Mutating a minibinder against a Vagococcus recombinase

The target is a recombinase family protein from Vagococcus, possibly a single domain of it: MGKKILGYVQQEANKKEMMGKSDFLFKPTKGLSKIANLQEFAAKSDEFILLTHSLDDLNLQLIQFFPILEALKDRDHVIRFVEQGLAEPLPHEVYFEILVELASSEKRTMQRRYEKSKIQAQAKGKTFGRPVIDERTIKQIQSLYMVERRSIREISQKCEVSVGTVHKYIKEVR

The starting binder is: MSKKEKKEKKLRKEIMKVVREEIKEFGEEIENSDEGPDAFEKHRKIQIATLAKLYKLLSEILKKQ

Modelled complex:
Amino acid sequence: MGKKILGYVQQEANKKEMMGKSDFLFKPTKGLSKIANLQEFAAKSDEFILLTHSLDDLNLQLIQFFPILEALKDRDHVIRFVEQGLAEPLPHEVYFEILVELASSEKRTMQRRYEKSKIQAQAKGKTFGRPVIDERTIKQIQSLYMVERRSIREISQKCEVSVGTVHKYIKEVR
Amino acid sequence: MSKKEKKEKKLRKEIMKVVREEIKEFGEEIENSDEGPDAFEKHRKIQIATLAKLYKLLSEILKKQ
């Protein structure tokens, strides 16, 4: 007996189709961000075949999606898409591999640009005096914004700092 | 290895060659794009253009099958 299909759908317009193609729909946890909910969805890959509608339905950049893609790749699992946007469908594993490679390329590029921005900020004298918060937390704030493209509110919540503190440190590397 | 399996392996190899070439160009376009408050929108446009080009190239490969 094969695994049941768990569907993730973001946009109402696609919900009826996803209901017809899934055994269950994933129920987002109230209060979690889109990325956090997608990470919880991805964690179900041992129990379910994971299905989503399309990149357009998710409405994210590939770099934002990369943590989900990487987690699935590390477990040797995939997420399937109802709509790939091709004249003929690719095997799900091939389409997934393409998305991982594109997201990886964007992440590597943004990491290089972040390191350059950090060097420039340090050259402007940010090395004087001790920061109010831990340097590791500052690095986390900056990476979440510059590389992972997380919202300021999400960064504030994740790093347990004020929105004003997030604004302060992302300005240093912008 | 069956005739079908050999054909699928060849197709996958051809697909991934095209994909890797376009990924190199995608990375260069992202690297050269302006950073700033509208960076998300600019990167989204580059992503859409890259996917559109990939879809066209991959569809041509698939039609030959």

All structures and binding effects here are computed predictions, not laboratory measurements.

Q: In the first trial, are the binder mutations Ile15→Phe and Phe26→Met likely to hurt the interaction with the target?

A: Yes, they are predicted to hurt it badly. Both sit in the binder's first helix, where Ile15 grazes target Leu90 and Val94, and Phe26 rests against target Glu106. The variant cannot be placed on the target reliably, so its contacts offer no explanation. The starting design remains the baseline, the best design so far.

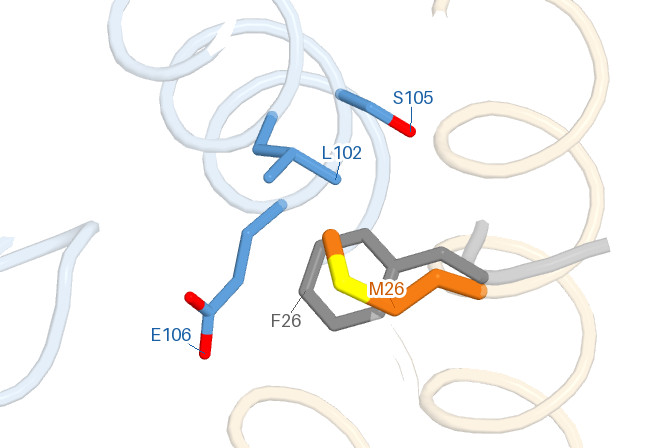
Phe26→Met near target Leu102, Ser105 and Glu106, with the variant laid onto the earlier pose, the old side chain gray, the new one orange and the target's residues blue. Each close-up shows one of several predicted models, with close polar atoms joined by dashes; the text goes by what most predictions agree on, which may be fewer bonds.

Q: Relative to the baseline, would Glu22→Gln and Glu31→Asp be expected to raise or lower binding?

A: Raise it, most likely. In the first helix, position 22 makes no lasting target contact either way, while the shorter Asp31 keeps the salt bridge to target Arg112. Elsewhere, binder Phe26, Glu35 and Phe40 gain contacts with target Thr109, Gln120 and Met146, respectively. The fit may be closer, though neither mutation can be credited alone. This becomes the baseline.

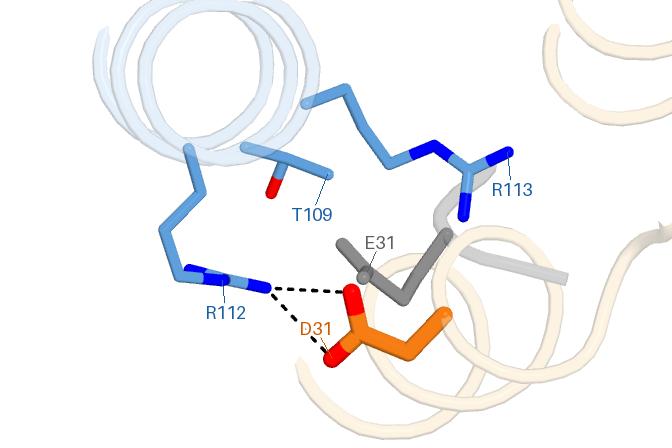
Glu31→Asp beside target Thr109, Arg112 and Arg113.

Q: Do Ile23→Leu and Phe26→Met leave the binder's affinity intact?

A: No, predicted affinity drops. Leu23 packs against target Glu101, Leu102 and Ser105, as isoleucine does. Met26, however, gives up the ring's contacts with target Glu106 and Thr109 and only brushes Ser105, and the binder shifts. A flexible methionine may be a poor substitute for a broad aromatic face. The baseline stands.

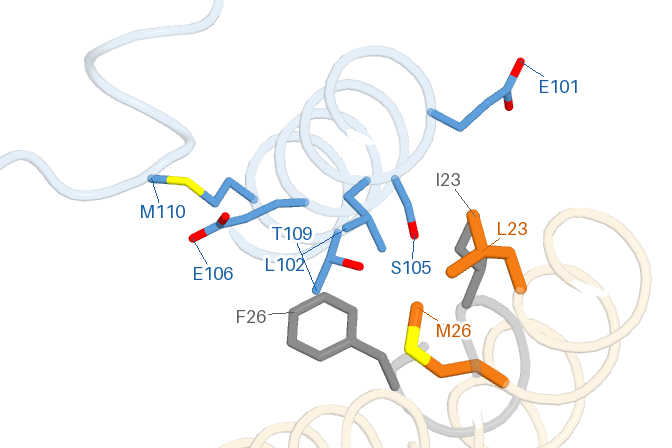
Ile23→Leu and Phe26→Met against target Glu101, Leu102, Ser105, Glu106, Thr109 and Met110.

Q: If Met16→Ile and His43→Tyr were made, would binding suffer?

A: Yes, it is predicted to suffer greatly. Ile16 keeps methionine's contact with target Glu97. In the second helix, Tyr43 still touches target Met110 but trades Arg113 for Thr109, while binder Phe26 loses target Glu106 and binder Ile30 loses Met110. The larger ring may be displacing its neighbors. Neither mutation is kept.

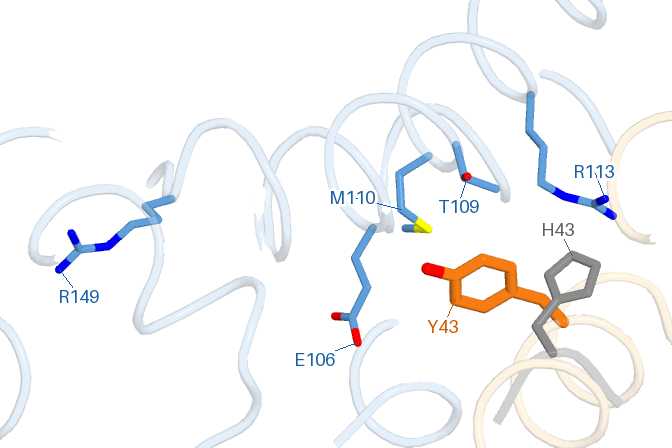
His43→Tyr among target Glu106, Thr109, Met110, Arg113 and Arg149.

Q: Would the variant with Ile23→Ala and Ser59→Thr be a stronger or a weaker candidate for binding?

A: Stronger, the prediction suggests. Ala23 still packs on target Glu101 and Leu102, and the binder shifts so that positions 23 and 27 make backbone hydrogen bonds with target Ser105. A small side chain plausibly lets the helices draw closer. In the second helix, Thr59 loses serine's hydrogen bond to the backbone of target Ala87 and hardly touches that residue. Both mutations join the baseline.

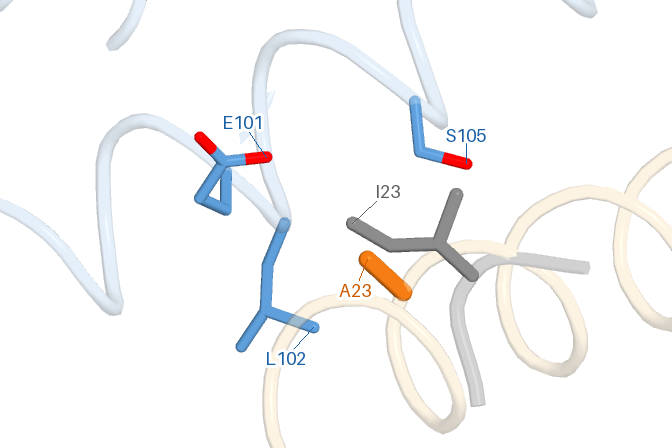
Ile23→Ala facing target Glu101, Leu102 and Ser105.

Q: Could you tell me whether Ile30→Val and Leu58→Met are likely to hurt the interaction?

A: Yes, the predicted harm is large. Near the end of the first helix, Ile30 packs on target Thr109 and makes a backbone hydrogen bond with Arg113; the shorter valine only skims Met110 and Arg113. Met58 packs more fully than leucine on target Leu90 and Ile98, which suggests, without proving, that the cost lies at position 30. The baseline is unchanged.

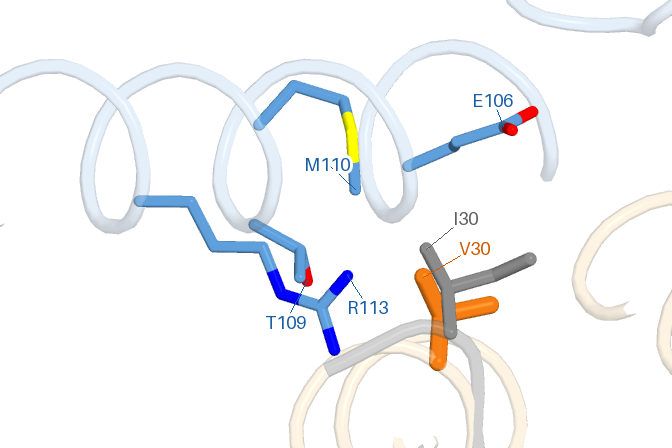
Ile30→Val near target Glu106, Thr109, Met110 and Arg113.

Q: Would Phe40→Asp and Tyr55→Asn be expected to raise or lower binding relative to the baseline?

A: Raise it, most likely. Both replace rings in the second helix with small polar groups. Phe40 packs against target Arg149, whereas Asp40 forms a salt bridge with it. Tyr55 lies on the target loop of Gly85, Leu86 and Ala87; Asn55 keeps Leu86 and hydrogen-bonds to the backbone of Ala87. An amide suits exposed loop backbone, though either mutation could supply the gain. Both are carried forward.

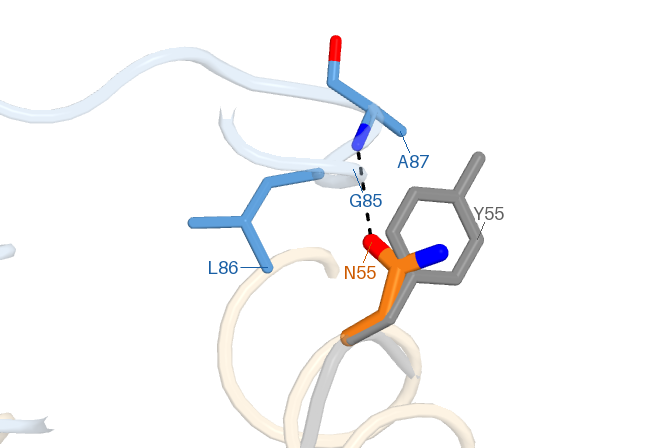
Tyr55→Asn beside target Gly85, Leu86 and Ala87.

Q: Is affinity left intact by Gly27→Leu and Glu35→Asp?

A: No, computed affinity falls sharply. Gly27 makes backbone hydrogen bonds with target Ser105 and Thr109. Leu27 packs on Thr109 but loses those bonds, and binder Ala23 leaves target Glu101 and Leu102, as though the new side chain wedges the helices apart. In the binder's loop, Asp35 keeps the salt bridge to target Arg113 but not the packing. The baseline stays.

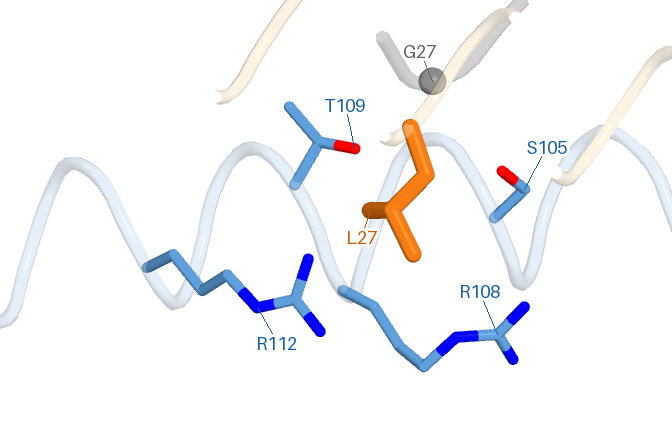
Gly27→Leu facing target Ser105, Arg108, Thr109 and Arg112.

Q: With Ala23→Lys and Asp40→Tyr, would binding suffer?

A: Yes, severely, by the prediction. Lys23 gains a salt bridge to target Glu101, but loses Leu102 and brings its positive charge close to Arg108. Tyr40 exchanges the salt bridge with target Arg149 for packing on Gln61, and binder Arg44 and Gln47 lose hydrogen bonds to that part of the target. Crowding and repulsion may outweigh the new charge pair. Both mutations are dropped.

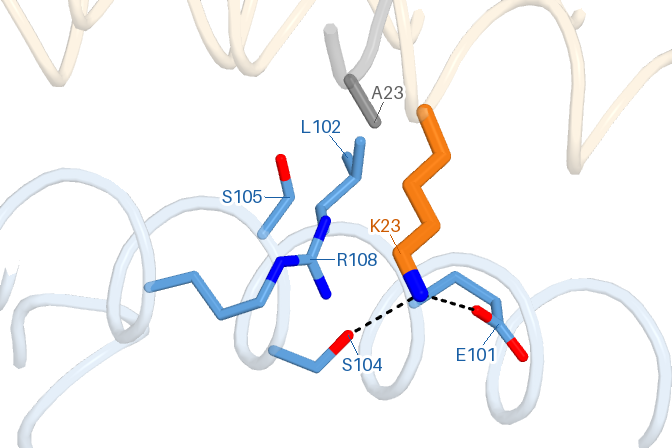
Ala23→Lys among target Glu101, Leu102, Ser104, Ser105 and Arg108.

Q: Would Asp31→Gln with Gln47→Asn make a stronger or a weaker candidate?

A: A weaker one, as modelled. Neutral Gln31 still touches target Thr109 but has no salt bridge to Arg112. In the second helix, Gln47 hydrogen-bonds to the backbone of target Leu60 and Leu62, while the shorter Asn47 reaches only Leu62. Lost charge, lost reach or both could be responsible. The baseline holds.

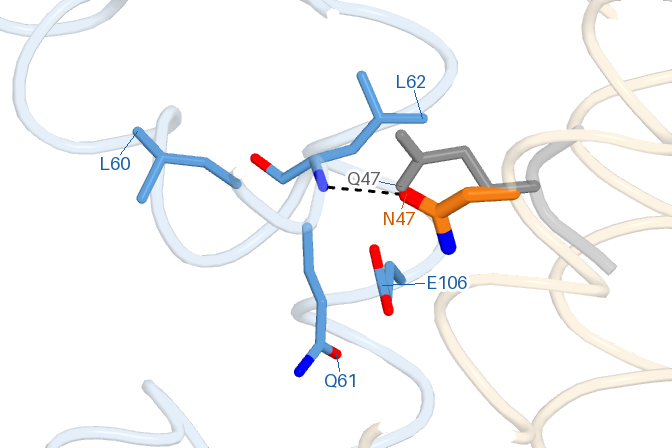
Gln47→Asn near target Leu60, Gln61, Leu62 and Glu106.

Q: Are Ile15→Gln and Leu54→Lys likely to hurt the interaction?

A: Yes, a heavy loss is predicted. Ile15 lies at the edge of target Leu90 and Val94, and Leu54, in the second helix, packs on target Leu102. No dependable bound arrangement emerges for the variant. Polar groups probably suit this greasy surface poorly and may also unsettle the binder's own core. Neither is adopted.

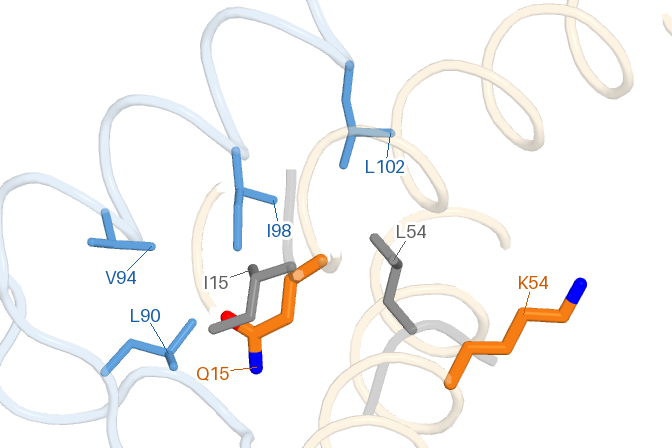
Ile15→Gln and Leu54→Lys near target Leu90, Val94, Ile98 and Leu102, with the variant laid onto the earlier pose.

Q: Compared with the baseline, should Arg20→Lys and Ala39→Val raise or lower binding?

A: Neither; predicted binding is about the same. In the first helix, Lys20 preserves arginine's charge and its packing on target Glu101. In the second, position 39 is only in glancing contact with target Arg149, whether alanine or valine. The baseline is retained.

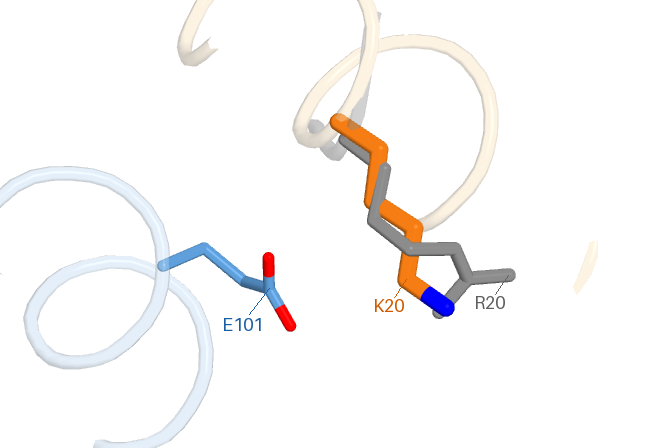
Arg20→Lys beside target Glu101.

Q: Do Ile30→His and Arg44→Ile leave affinity intact?

A: No, it is expected to drop. His30 keeps the backbone hydrogen bond with target Arg113 but moves its packing from Thr109 to Glu106 and Met110. Arg44, in the second helix, lies along target Asn59, Leu60 and Gln61 and hydrogen-bonds to Asn59; Ile44 touches only Gln61. A short nonpolar side chain seems less suited to this loop, though His30 may share the blame. The baseline remains.

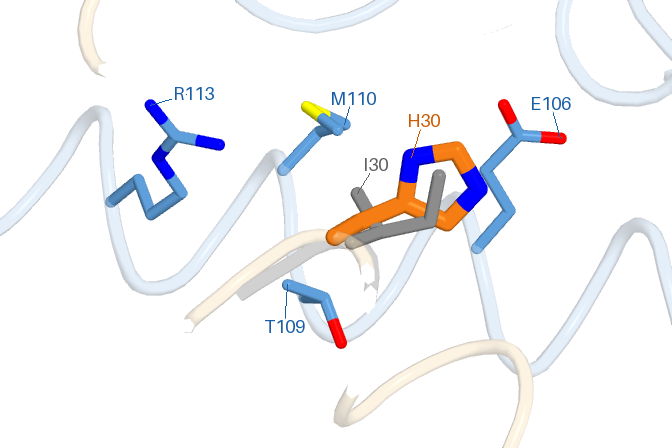
Ile30→His among target Glu106, Thr109, Met110 and Arg113.

Q: If Met16→Arg and Asp40→Pro were made, would binding suffer?

A: No, it is predicted to hold roughly steady. Arg16 has less contact with target Glu97 than methionine, and Pro40 packs on target Arg149 without a salt bridge. Binder Arg44 and Gln47 lose hydrogen bonds, but binder Thr50 and Leu51 gain packing on target Leu102, perhaps compensating. Proline is often tolerated near the start of a helix, as here. With no clear gain, the baseline stays.

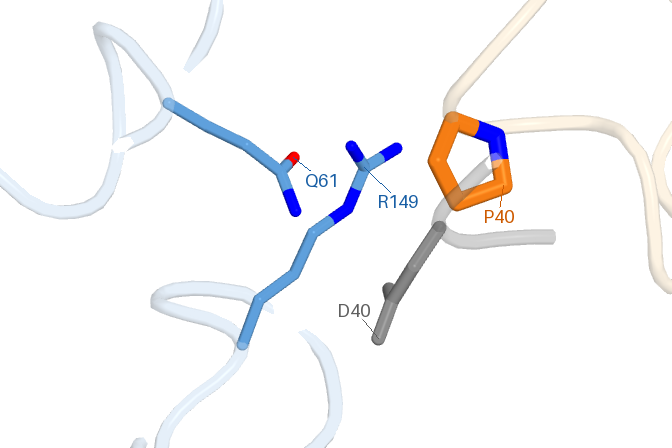
Asp40→Pro near target Gln61 and Arg149.

Q: Would the variant with Ala23→Val and Leu58→Arg be a stronger or a weaker candidate?

A: Much weaker, in the prediction. Val23 keeps alanine's contacts, and Arg58 adds a salt bridge to target Glu88, so the mutated residues' contacts do not explain the loss. Binder Val19 does lose target Glu101, and binder Arg44 and Gln47 each lose a hydrogen bond. Extra bulk at 23, or a charge beside target Leu90, may disturb the fit. Both are set aside.

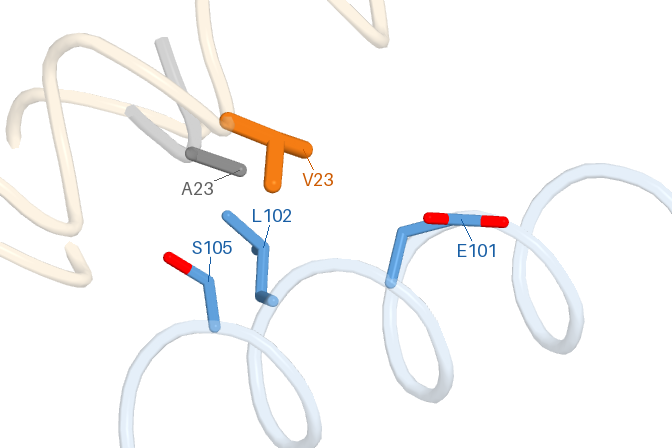
Ala23→Val facing target Glu101, Leu102 and Ser105.

Q: Could you say whether Phe26→Ile and Gly36→Arg are likely to hurt the interaction?

A: Yes, they are expected to hurt it greatly. Phe26 packs on target Leu102 and Glu106, whereas Ile26 has no stable target contact, and binder Ala23 and Gly27 lose contacts too. In the loop, Arg36 reaches the target's terminal Arg174, where glycine touches nothing. That peripheral contact apparently cannot make up for a loosened center. The baseline is kept.

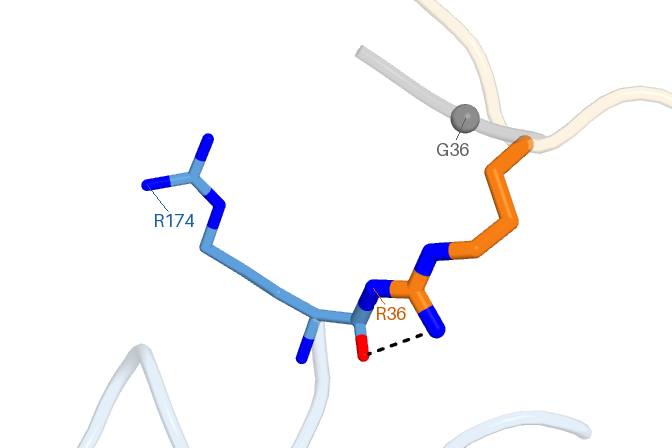
Gly36→Arg beside target Arg174, with the old binder laid onto the new pose.

The best design overall carries Glu22→Gln, Ile23→Ala, Glu31→Asp, Phe40→Asp, Tyr55→Asn and Ser59→Thr. It is predicted to bind far better than the start, with a confidently modelled interface: MSKKEKKEKKLRKEIMKVVREQAKEFGEEIDNSDEGPDADEKHRKIQIATLAKLNKLLTEILKKQ

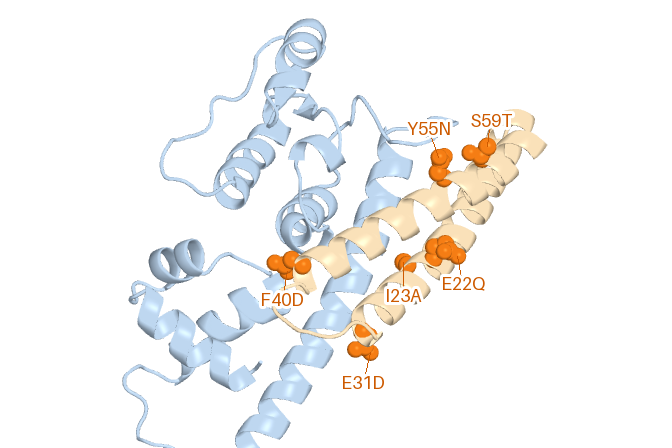
The whole final complex, with the target pale blue, the binder pale orange and the side chains that differ from the start as orange spheres.

What does this target want from a binder? Since mutations come in pairs, each preference is an inference. Along the target helix from Val94 to Arg113, the predictions favor a close fit: alanine at binder position 23, glycine at 27, phenylalanine at 26 and isoleucine at 30, with hydrophobic Val19 and Leu54 covering target Ile98 and Leu102. Around this center, the favored design pairs binder Arg12 with target Glu97, and acids at 31, 35 and 40 with target Arg112, Arg113 and Arg149, although the last pairing appears replaceable. The target's loops seem to suit polar side chains of the right reach, namely binder Arg44, Gln47 and Asn55.

The predictions argue against bulk at binder positions 23, 27 and 43, losing the ring at 26, shortening 30, and charge at 54 or 58. They do not favor adding a salt bridge or an outlying contact at the expense of the central fit.